Student: I'd like to learn what makes an antibody better against the hydrogenase maturation factor HypA from Sporolactobacillus. This is the target chain: MHEMGLMEDAIQIVSEDAEKHGFRNIDSVTLIVGDLSNVLPDALQFAFEAIKRSGESPLLSAQTRLDLIRERGRAKCTVCEIEYEPTQYLAICPECGMPFGVLLSGETFKIESYEGS
And this is the starting antibody, heavy and light variable domains: VH: DVQLQESGPSLVKPSQTLSLTCSVTGDSILFNSPSWIRKFPGNRLEYMGYVFFDGDTEYNPSLKSRISITRDTSKNQYYLDLNSVTTEDTATYYCANYSGSYWGQGTLVTVSA VL: DIVLTQSPATLSVTPGNSVSLSCRASQSVYSNLHWYQQKSHESPRLLIKYYWYRESGIPSRFRGRGRGTRFRLSINSVETEDFGMYFCQQSDSFPFTFGGGTKLEIK

The two are predicted to dock like this:
Amino acid sequence: MHEMGLMEDAIQIVSEDAEKHGFRNIDSVTLIVGDLSNVLPDALQFAFEAIKRSGESPLLSAQTRLDLIRERGRAKCTVCEIEYEPTQYLAICPECGMPFGVLLSGETFKIESYEGS
Amino acid sequence: DVQLQESGPSLVKPSQTLSLTCSVTGDSILFNSPSWIRKFPGNRLEYMGYVFFDGDTEYNPSLKSRISITRDTSKNQYYLDLNSVTTEDTATYYCANYSGSYWGQGTLVTVSA
Amino acid sequence: DIVLTQSPATLSVTPGNSVSLSCRASQSVYSNLHWYQQKSHESPRLLIKYYWYRESGIPSRFRGRGRGTRFRLSINSVETEDFGMYFCQQSDSFPFTFGGGTKLEIK
């Protein structure tokens, strides 16, 4: 799954909801991007610009903004019981060095909100 | 591995056109949005403009009638033309990709009689 | 144009200590704020993109935070290779603009 497909899906969802609510323009879209979502912010922004310029999404304009909110990654070691910021899905515990971490957050990629007018 | 390299004259006379080339290796400029940025004496950076994936350009309004950014995808190069230069255009000129992950080494261009 | 104001203009630090650099935008740039390092005679080096996302190859001692109009770059346990200029840059509205820079120097 790459960021172009993710962005196309997000814009379709937002556009359908905006049309349902009678909006004529989408002013901004806000997405949550988790540290462990495997979603690259710059690739996501590039996809957004490409979709805006394509003209295939009539509620988007050159002024439409994409806003990104970080979801911090957190994990808990099931052995050491410490909480830490993991660097990967495998959630290696910094105390014991074992991959016994359970992810508490950081996997999210979703639409937080949008603003229409 | 992506690399960018600026080339062109280091000295240009006032009223002439400053022309620079950016040569790109390791990635296609077609899938990378080329940009030009310059750094004036005194550490002020100015974003000059870019060419987006679809060929559309955006130019800094301060330069709008004087600047042209073009590309040649078969040579994997893009170009800066800045017309009617003055001594105030003396700066180090960089090419970079849109995201700013890759920069050329920069080339100092002095505008002087 | 969106003005980015960086402070302080110069920051003197002993290696091993931590610092925090500020960037303030004249209007909201949302998440569209990036941080660069530039050492003498080098090109700018992207450190942080979209206020928090560390560029590949950048040490974890560099961390970005903020959103909207107020942003900070933290450097934990400054190393000797970290001395140089730091610039913030916004990509919310064209023309994109840079801050005036903060010089990080040895105390």

Tutor: Number each chain sequentially from its first residue. Both the structures and the outcomes we'll discuss are computed estimates, and only experiments could confirm them.

Student: Where does the antibody sit?

Tutor: Across a helix and neighbouring strands of the target. Heavy F52 and F53, in CDR-H2, lie against target F46, and F52 also meets E49, A50 and R53. Heavy Y50 hydrogen-bonds to R53, and heavy D54 rests against it. The light chain covers the strands: S31 hydrogen-bonds to D67 and L68, Y51 to the backbone of R70, and W52 sits among V33, P41, L68 and R70. Light Y50 bridges P41, D42, Q45 and L68. Charge pairs surround this: light K49 with D42, D92 with R65, R67 with D67, and R63 with E85.

Student: Take a candidate with heavy F53Y + light S31H. F53 touches target F46; S31, in CDR-L1, hydrogen-bonds to D67 and L68. Would the pair strengthen the grip?

Tutor: No, the prediction is a weaker grip, so neither edit is kept. Heavy Y53 still meets F46 and adds A50. Light H31 bonds to Q45 and the L68 backbone but loses both hydrogen bonds to D67, which may be the cost.

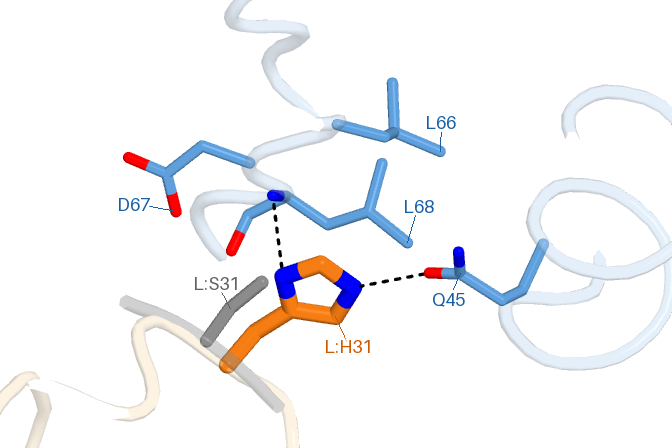
Light S31H with target residues Q45, L66, D67 and L68; the old side chain is gray, the new one orange and the target blue. In every panel, a dashed line is a polar contact in that particular model; the text follows the consensus of the predictions, so the two can differ.

Student: Were the binder to carry heavy D54Y + light S31F, how would it fare? D54 lies against target R53, and S31 has the bonds you just described.

Tutor: Likely much worse than the best design so far, which stays unchanged. The model offers no dependable placement for either new residue. One plausible reason is that phenylalanine's side chain cannot replace serine's hydrogen bonds.

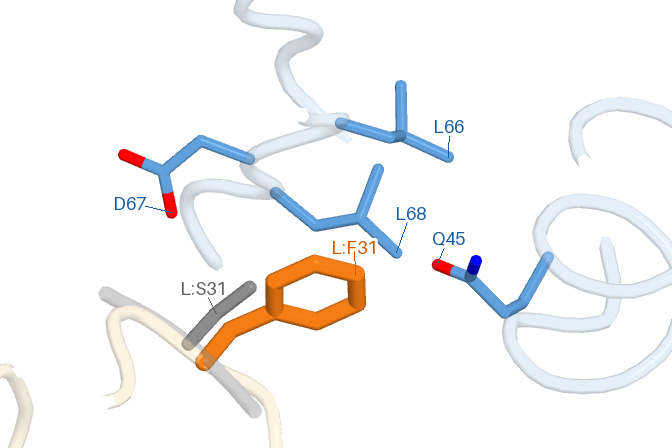
Light S31F shown beside target residues Q45, L66, D67 and L68.

Student: Evaluate heavy S99F + light N32H for me. S99, in CDR-H3, only grazes target D42, and N32, in CDR-L1, is just within reach of Q45 and L66.

Tutor: Predicted affinity increases, and both edits are carried forward. Heavy F99 now lies against D42, Q45 and F46, while light H32 hydrogen-bonds to the L66 backbone. The added aromatic surface probably helps, though the two edits can't be separated. The contact between heavy D54 and R53 drops out here.

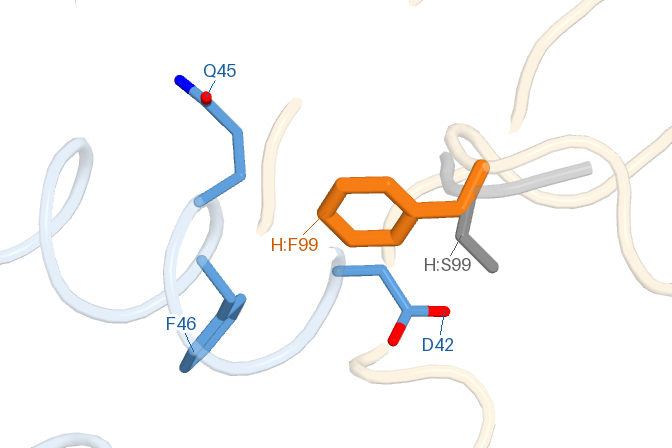
Heavy S99F and the target residues D42, Q45 and F46.

Student: Where does light Y50A + light D92Y land? Y50, in CDR-L2, touches target P41, D42, Q45 and L68; D92, in CDR-L3, forms a salt bridge with R65.

Tutor: Far below the best design so far, by the prediction, so both are dropped. Neither new residue is placed reliably. Alanine is too small to cover what tyrosine covered, and tyrosine has no negative charge for R65; either loss could contribute.

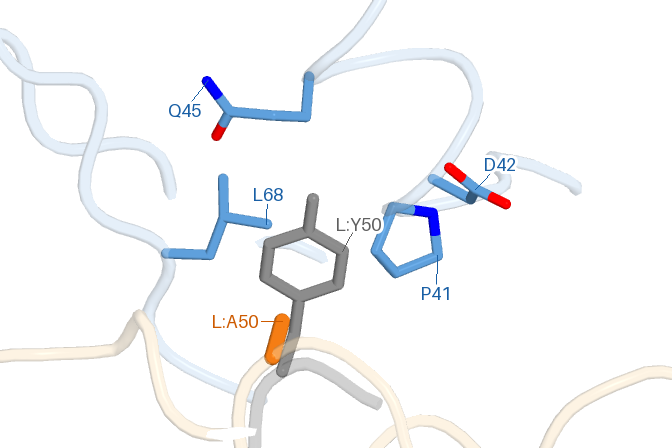
Light Y50A with target residues P41, D42, Q45 and L68.

Student: Could heavy F53P + light S31L make a better binder? F53 now touches target F46 and A50, and S31 still bonds to D67 and L68.

Tutor: A much worse one, according to the prediction, and the best design so far stands. Heavy P53 keeps F46 but loses A50. Light L31 rests on D67 without any hydrogen bond, a likely weakness since its side chain is nonpolar. H32 picks up a bond to D67, but that evidently doesn't compensate.

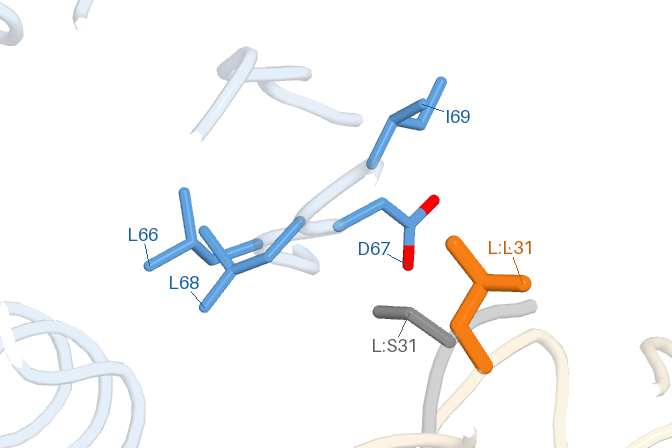
Light S31L next to target residues L66, D67, L68 and I69.

Student: If heavy F52L + light Y50D were adopted, would it be worth keeping? F52 touches target F46, E49 and R53, and Y50 spans P41, D42, Q45 and L68.

Tutor: No, binding is predicted to decline sharply, and neither edit is kept. The new side chains can't be positioned with confidence. A negative charge brought near target D42 is a plausible problem, but the model can't divide the blame.

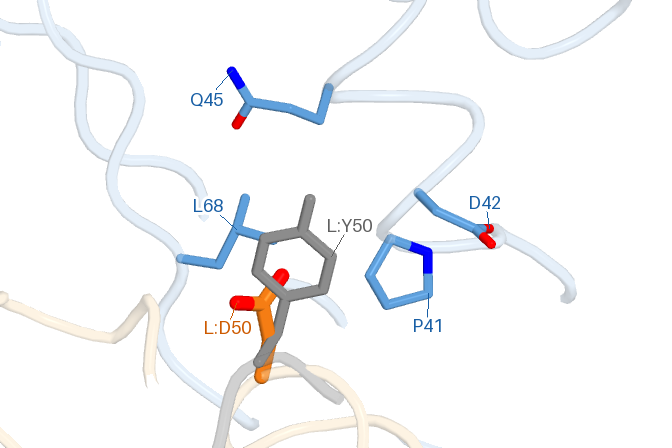
Light Y50D, laid onto the earlier design's pose, with target residues P41, D42, Q45 and L68.

Student: What about heavy F53L + light Y50N: does it tighten the hold? F53 meets target F46 and A50; Y50 has the same four neighbours as before.

Tutor: No, the hold is predicted to loosen greatly, so the design reverts. Again, the new contacts are too uncertain to read. Both edits replace an aromatic ring with a smaller side chain, which probably leaves less surface to cover the helix.

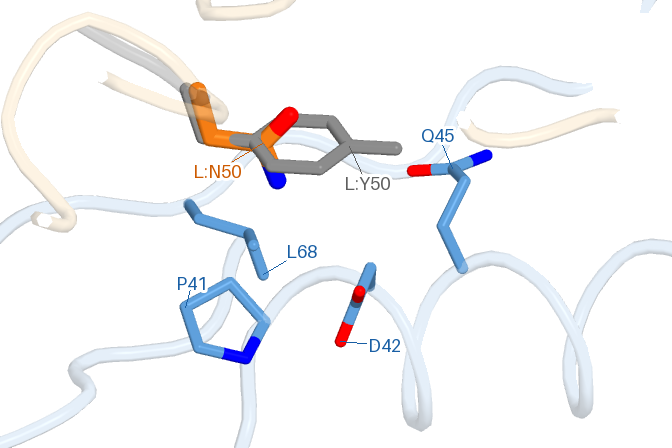
Light Y50N facing target residues P41, D42, Q45 and L68.

Student: With heavy F31K + light Y51H, how would the binder compare? F31, in CDR-H1, only brushes target F46, while Y51, in CDR-L2, lies on R70 and hydrogen-bonds to its backbone.

Tutor: Likely far worse than the best design so far, and it isn't adopted. Heavy K31 has no lasting contact with the target. Light H51 loses R70 and merely grazes L68, so losing the tyrosine's contacts is the likelier cause. Light R67 also gives up a bond to the L68 backbone.

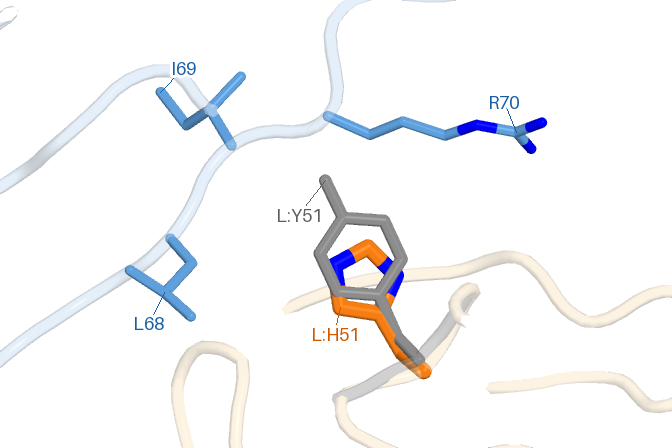
Light Y51H and its surroundings at target residues L68, I69 and R70.

Student: And the effect of heavy F31D + light E55D on affinity? F31 has that slight touch on target F46; E55, in CDR-L2, has no stable contact.

Tutor: Affinity is predicted to increase, and both edits join the best design so far. Yet neither aspartate has a stable contact with the target, so the contacts don't explain the gain. Nor can we say which edit matters.

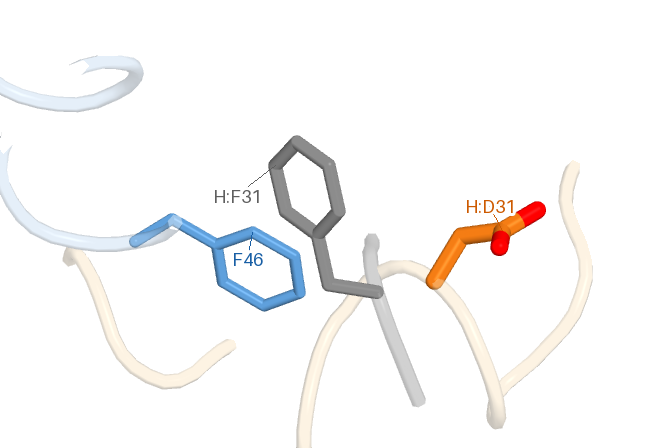
Heavy F31D in the region of target residue F46.

Student: Where would light Y30W + light K49Y land? Y30, in CDR-L1, rests on target R65 and D67. K49, a framework residue, forms a salt bridge with D42.

Tutor: Well below the best design so far, in the prediction; both are discarded. Light W30 keeps R65 and D67. Light Y49 touches P41 and hydrogen-bonds to D42, but it carries no positive charge, so the lost salt bridge is a likely cost. Light Y50 also loses D42.

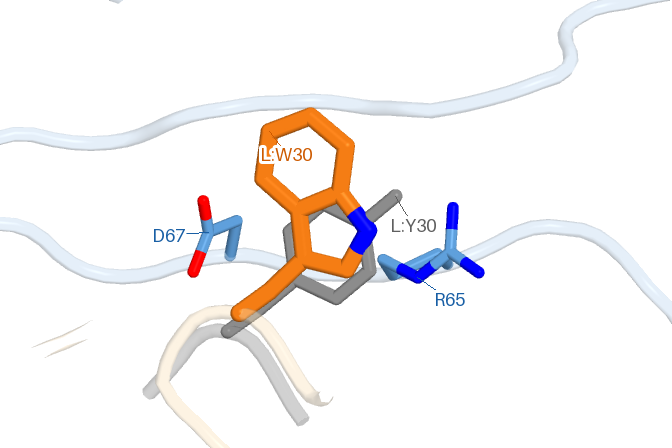
Light Y30W with target residues R65 and D67.

Student: Does heavy F52D + light Y50K turn this into a better or a worse binder? F52 still covers target F46, E49 and R53, and Y50 still covers P41, D42, Q45 and L68.

Tutor: A far worse one, as modelled, so the previous residues stay. Neither replacement has a trustworthy position. Both exchange an aromatic ring for a charged chain, a poor substitute for broad contact. Even a lysine that could in principle attract D42 doesn't rescue this pair.

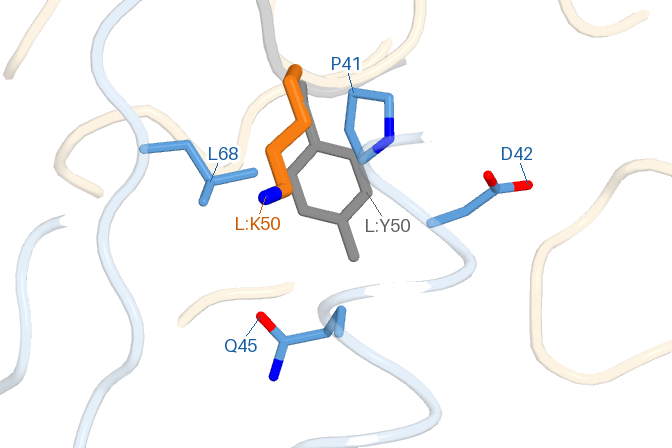
Light Y50K, laid onto the earlier design's pose, near target residues P41, D42, Q45 and L68.

Student: Would heavy F52L + light D92E be worth keeping? F52 has those same contacts, and D92 pairs with target R65.

Tutor: No, binding is expected to decline, and the best design so far is unchanged. Heavy L52 retains only R53, losing F46 and E49. Light E92 still touches R65, but no salt bridge is seen despite its negative charge. Leucine's smaller, non-aromatic side chain may explain part of the loss.

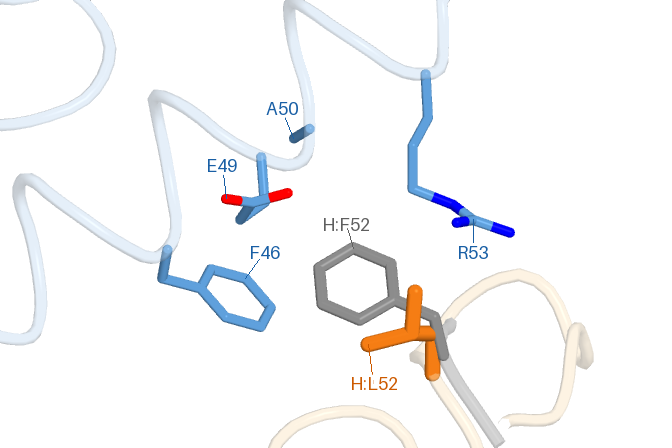
Heavy F52L beside target residues F46, E49, A50 and R53.

Student: Would heavy F52M + light Y51F improve the grip? F52 is as before; Y51 touches target R70 and hydrogen-bonds to its backbone.

Tutor: No, it is predicted to weaken it, so neither edit stays. Heavy M52 keeps R53 but not F46 or E49, although heavy F53 gains R53. Light F51 still lies on R70, but without a hydroxyl it cannot make the hydrogen bond, a probable part of the cost.

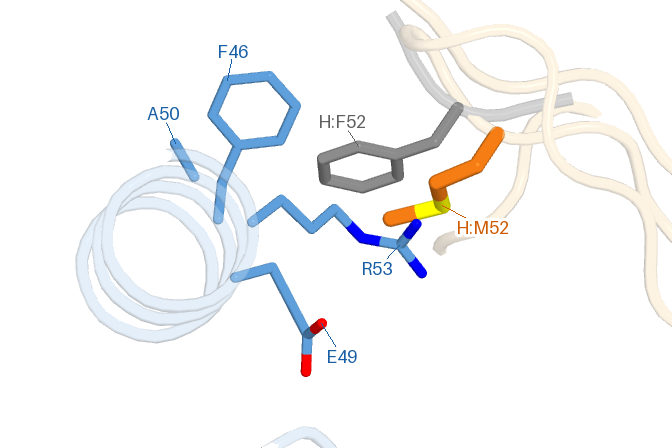
Heavy F52M and the target residues F46, E49, A50 and R53.

Student: Now light Y51F + light D92S, relative to the best design so far? Y51 bonds to target R70, and D92 bridges to R65.

Tutor: Likely far worse, and it goes no further. Light F51 keeps its contact with R70 but not the hydrogen bond, and S92 has no stable partner. Losing the charge pair with R65 is a reasonable suspect. The salt bridge between heavy D54 and R53 also disappears.

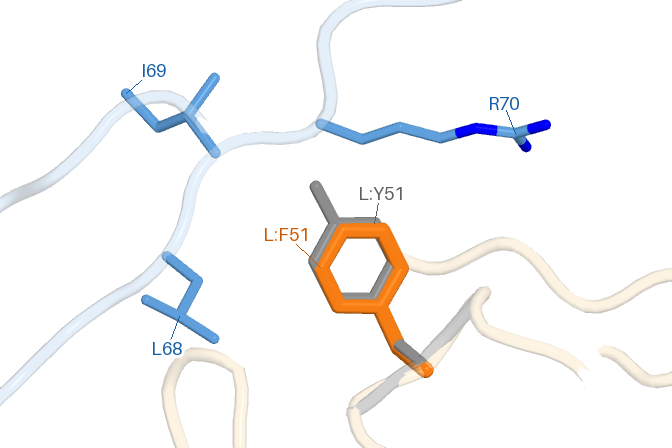
Light Y51F with target residues L68, I69 and R70.

Student: How does light Y30F + light H32Y affect affinity? Y30 rests on target R65 and D67; H32 hydrogen-bonds to the L66 backbone.

Tutor: Affinity is predicted to fall sharply, so Y30 and H32 remain. Oddly, light F30 keeps both neighbours, and Y32 keeps its L66 bond while adding contacts with Q45 and R65. The listed contacts don't explain the drop.

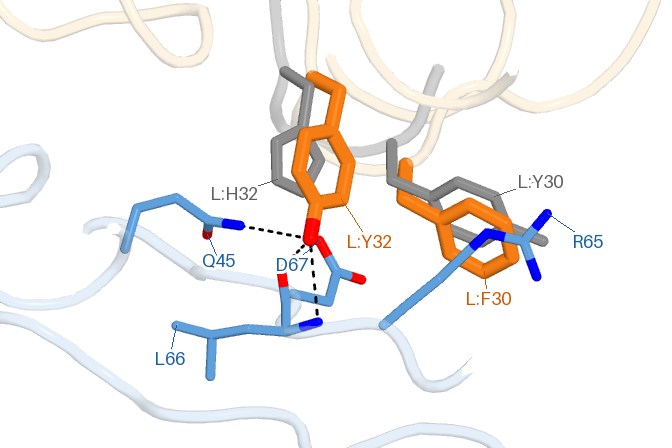
Light H32Y and light Y30F around target residues Q45, R65, L66 and D67.

Student: Where does light Y30D + light Y53L land? Y30 has the same neighbours, and Y53, in CDR-L2, touches target L40 and P41.

Tutor: Far below the best design so far, by the estimate; it is set aside. Light D30 gains a salt bridge with R65 but sits close to D67, and that like-charge repulsion may hurt. Light L53 keeps P41 and loses L40. Other contacts fade too, including the heavy D54 salt bridge with R53.

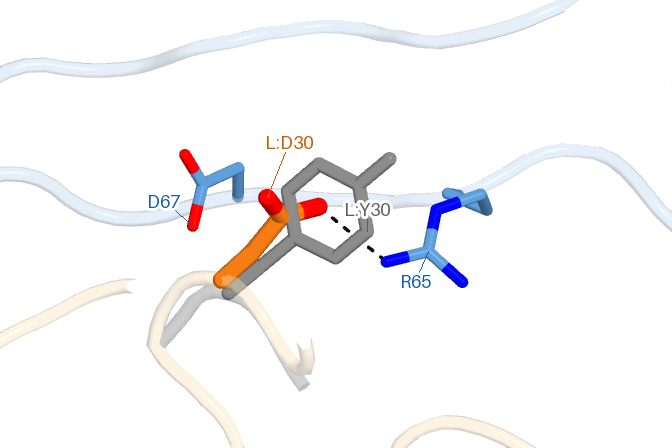
Light Y30D between target residues R65 and D67.

Student: Could heavy S28F + heavy L30F make a better binder? Both sit in CDR-H1, and neither old residue has a stable contact with the target.

Tutor: A better one, in the prediction, and both edits are carried forward. Heavy F30 now reaches M1, D42, A43 and F46, whereas F28 still touches nothing stably. The new aromatic contact at position 30 probably contributes, but F28 wasn't tested apart from it.

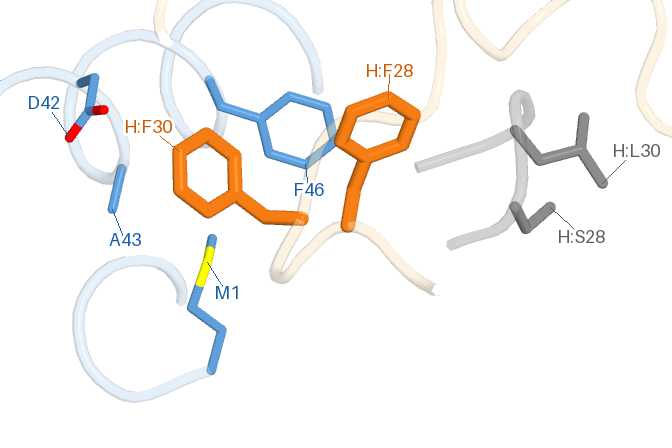
Heavy L30F and heavy S28F, with the old binder laid onto the new pose, near target residues M1, D42, A43 and F46.

Student: If heavy D54R + light Y51T were adopted, would binding improve? D54 forms a salt bridge with target R53, and Y51 holds R70.

Tutor: No, it is predicted to drop steeply, and neither edit is kept. Heavy R54 only grazes A50 and S54, and light T51 has no stable contact. Placing a positive charge where a negative one paired with R53 is a likely fault, alongside the lost hold on R70.

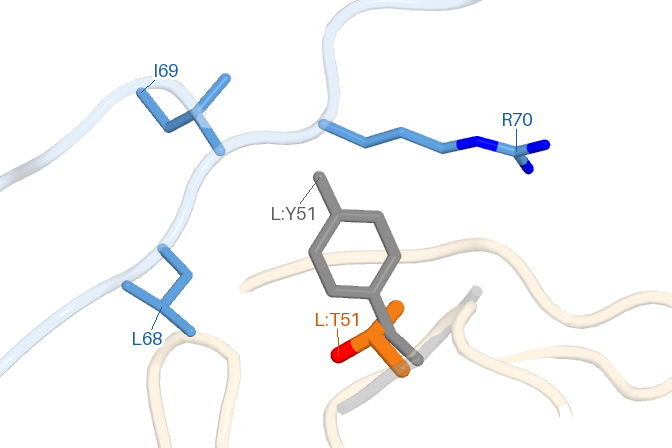
Light Y51T near target residues L68, I69 and R70.

Student: So which design is the overall best?

Tutor: The one carrying heavy S28F + L30F + F31D + S99F and light N32H + E55D. It is predicted to be far better than the start: VH: DVQLQESGPSLVKPSQTLSLTCSVTGDFIFDNSPSWIRKFPGNRLEYMGYVFFDGDTEYNPSLKSRISITRDTSKNQYYLDLNSVTTEDTATYYCANYFGSYWGQGTLVTVSA VL: DIVLTQSPATLSVTPGNSVSLSCRASQSVYSHLHWYQQKSHESPRLLIKYYWYRDSGIPSRFRGRGRGTRFRLSINSVETEDFGMYFCQQSDSFPFTFGGGTKLEIK

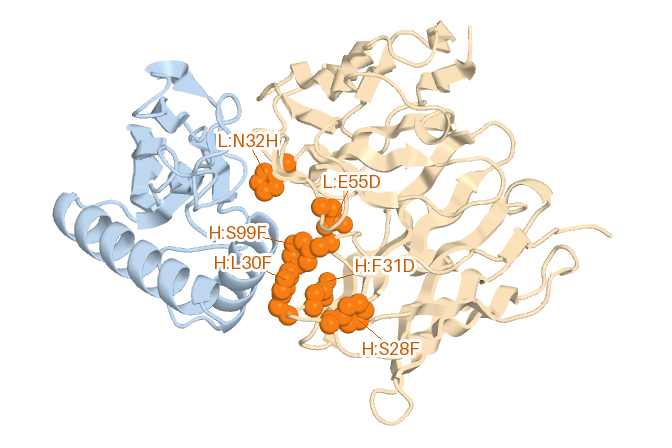
The whole final complex, with the target pale blue, the binder pale orange and the side chains changed from the start shown as orange spheres.

Student: What does this target want from a binder, then?

Tutor: On the heavy chain, the predictions favor aromatic surface over the helix around F46. F52 and F53 did not tolerate the replacements tried, while F99 and F30 arrived in candidates predicted to be better. Position 54 favors a negative charge facing R53; tyrosine and arginine there both came with large predicted losses.

Student: And the light chain?

Tutor: Keep Y50 where P41, D42, Q45 and L68 meet: small, polar and charged replacements all accompanied steep declines. Keep S31 for its bonds to D67 and L68, and Y51 for both its ring and its hydrogen bond at R70. D92 suits R65, and even glutamate did not preserve that salt bridge. K49 suits D42, though only one replacement was tried. Y30 also looks best left alone, and H32 is favored over tyrosine, although the contacts don't say why.

Student: What should I avoid, and how firmly?

Tutor: Avoid trimming the central aromatics, removing charge partners, or putting like charges together. Don't judge by contacts alone either: heavy F31D + light E55D was favored without new ones, and light Y30F + H32Y was disfavored despite gaining some. Every candidate combined two edits, so treat each single-position lesson as a lead, not a proof.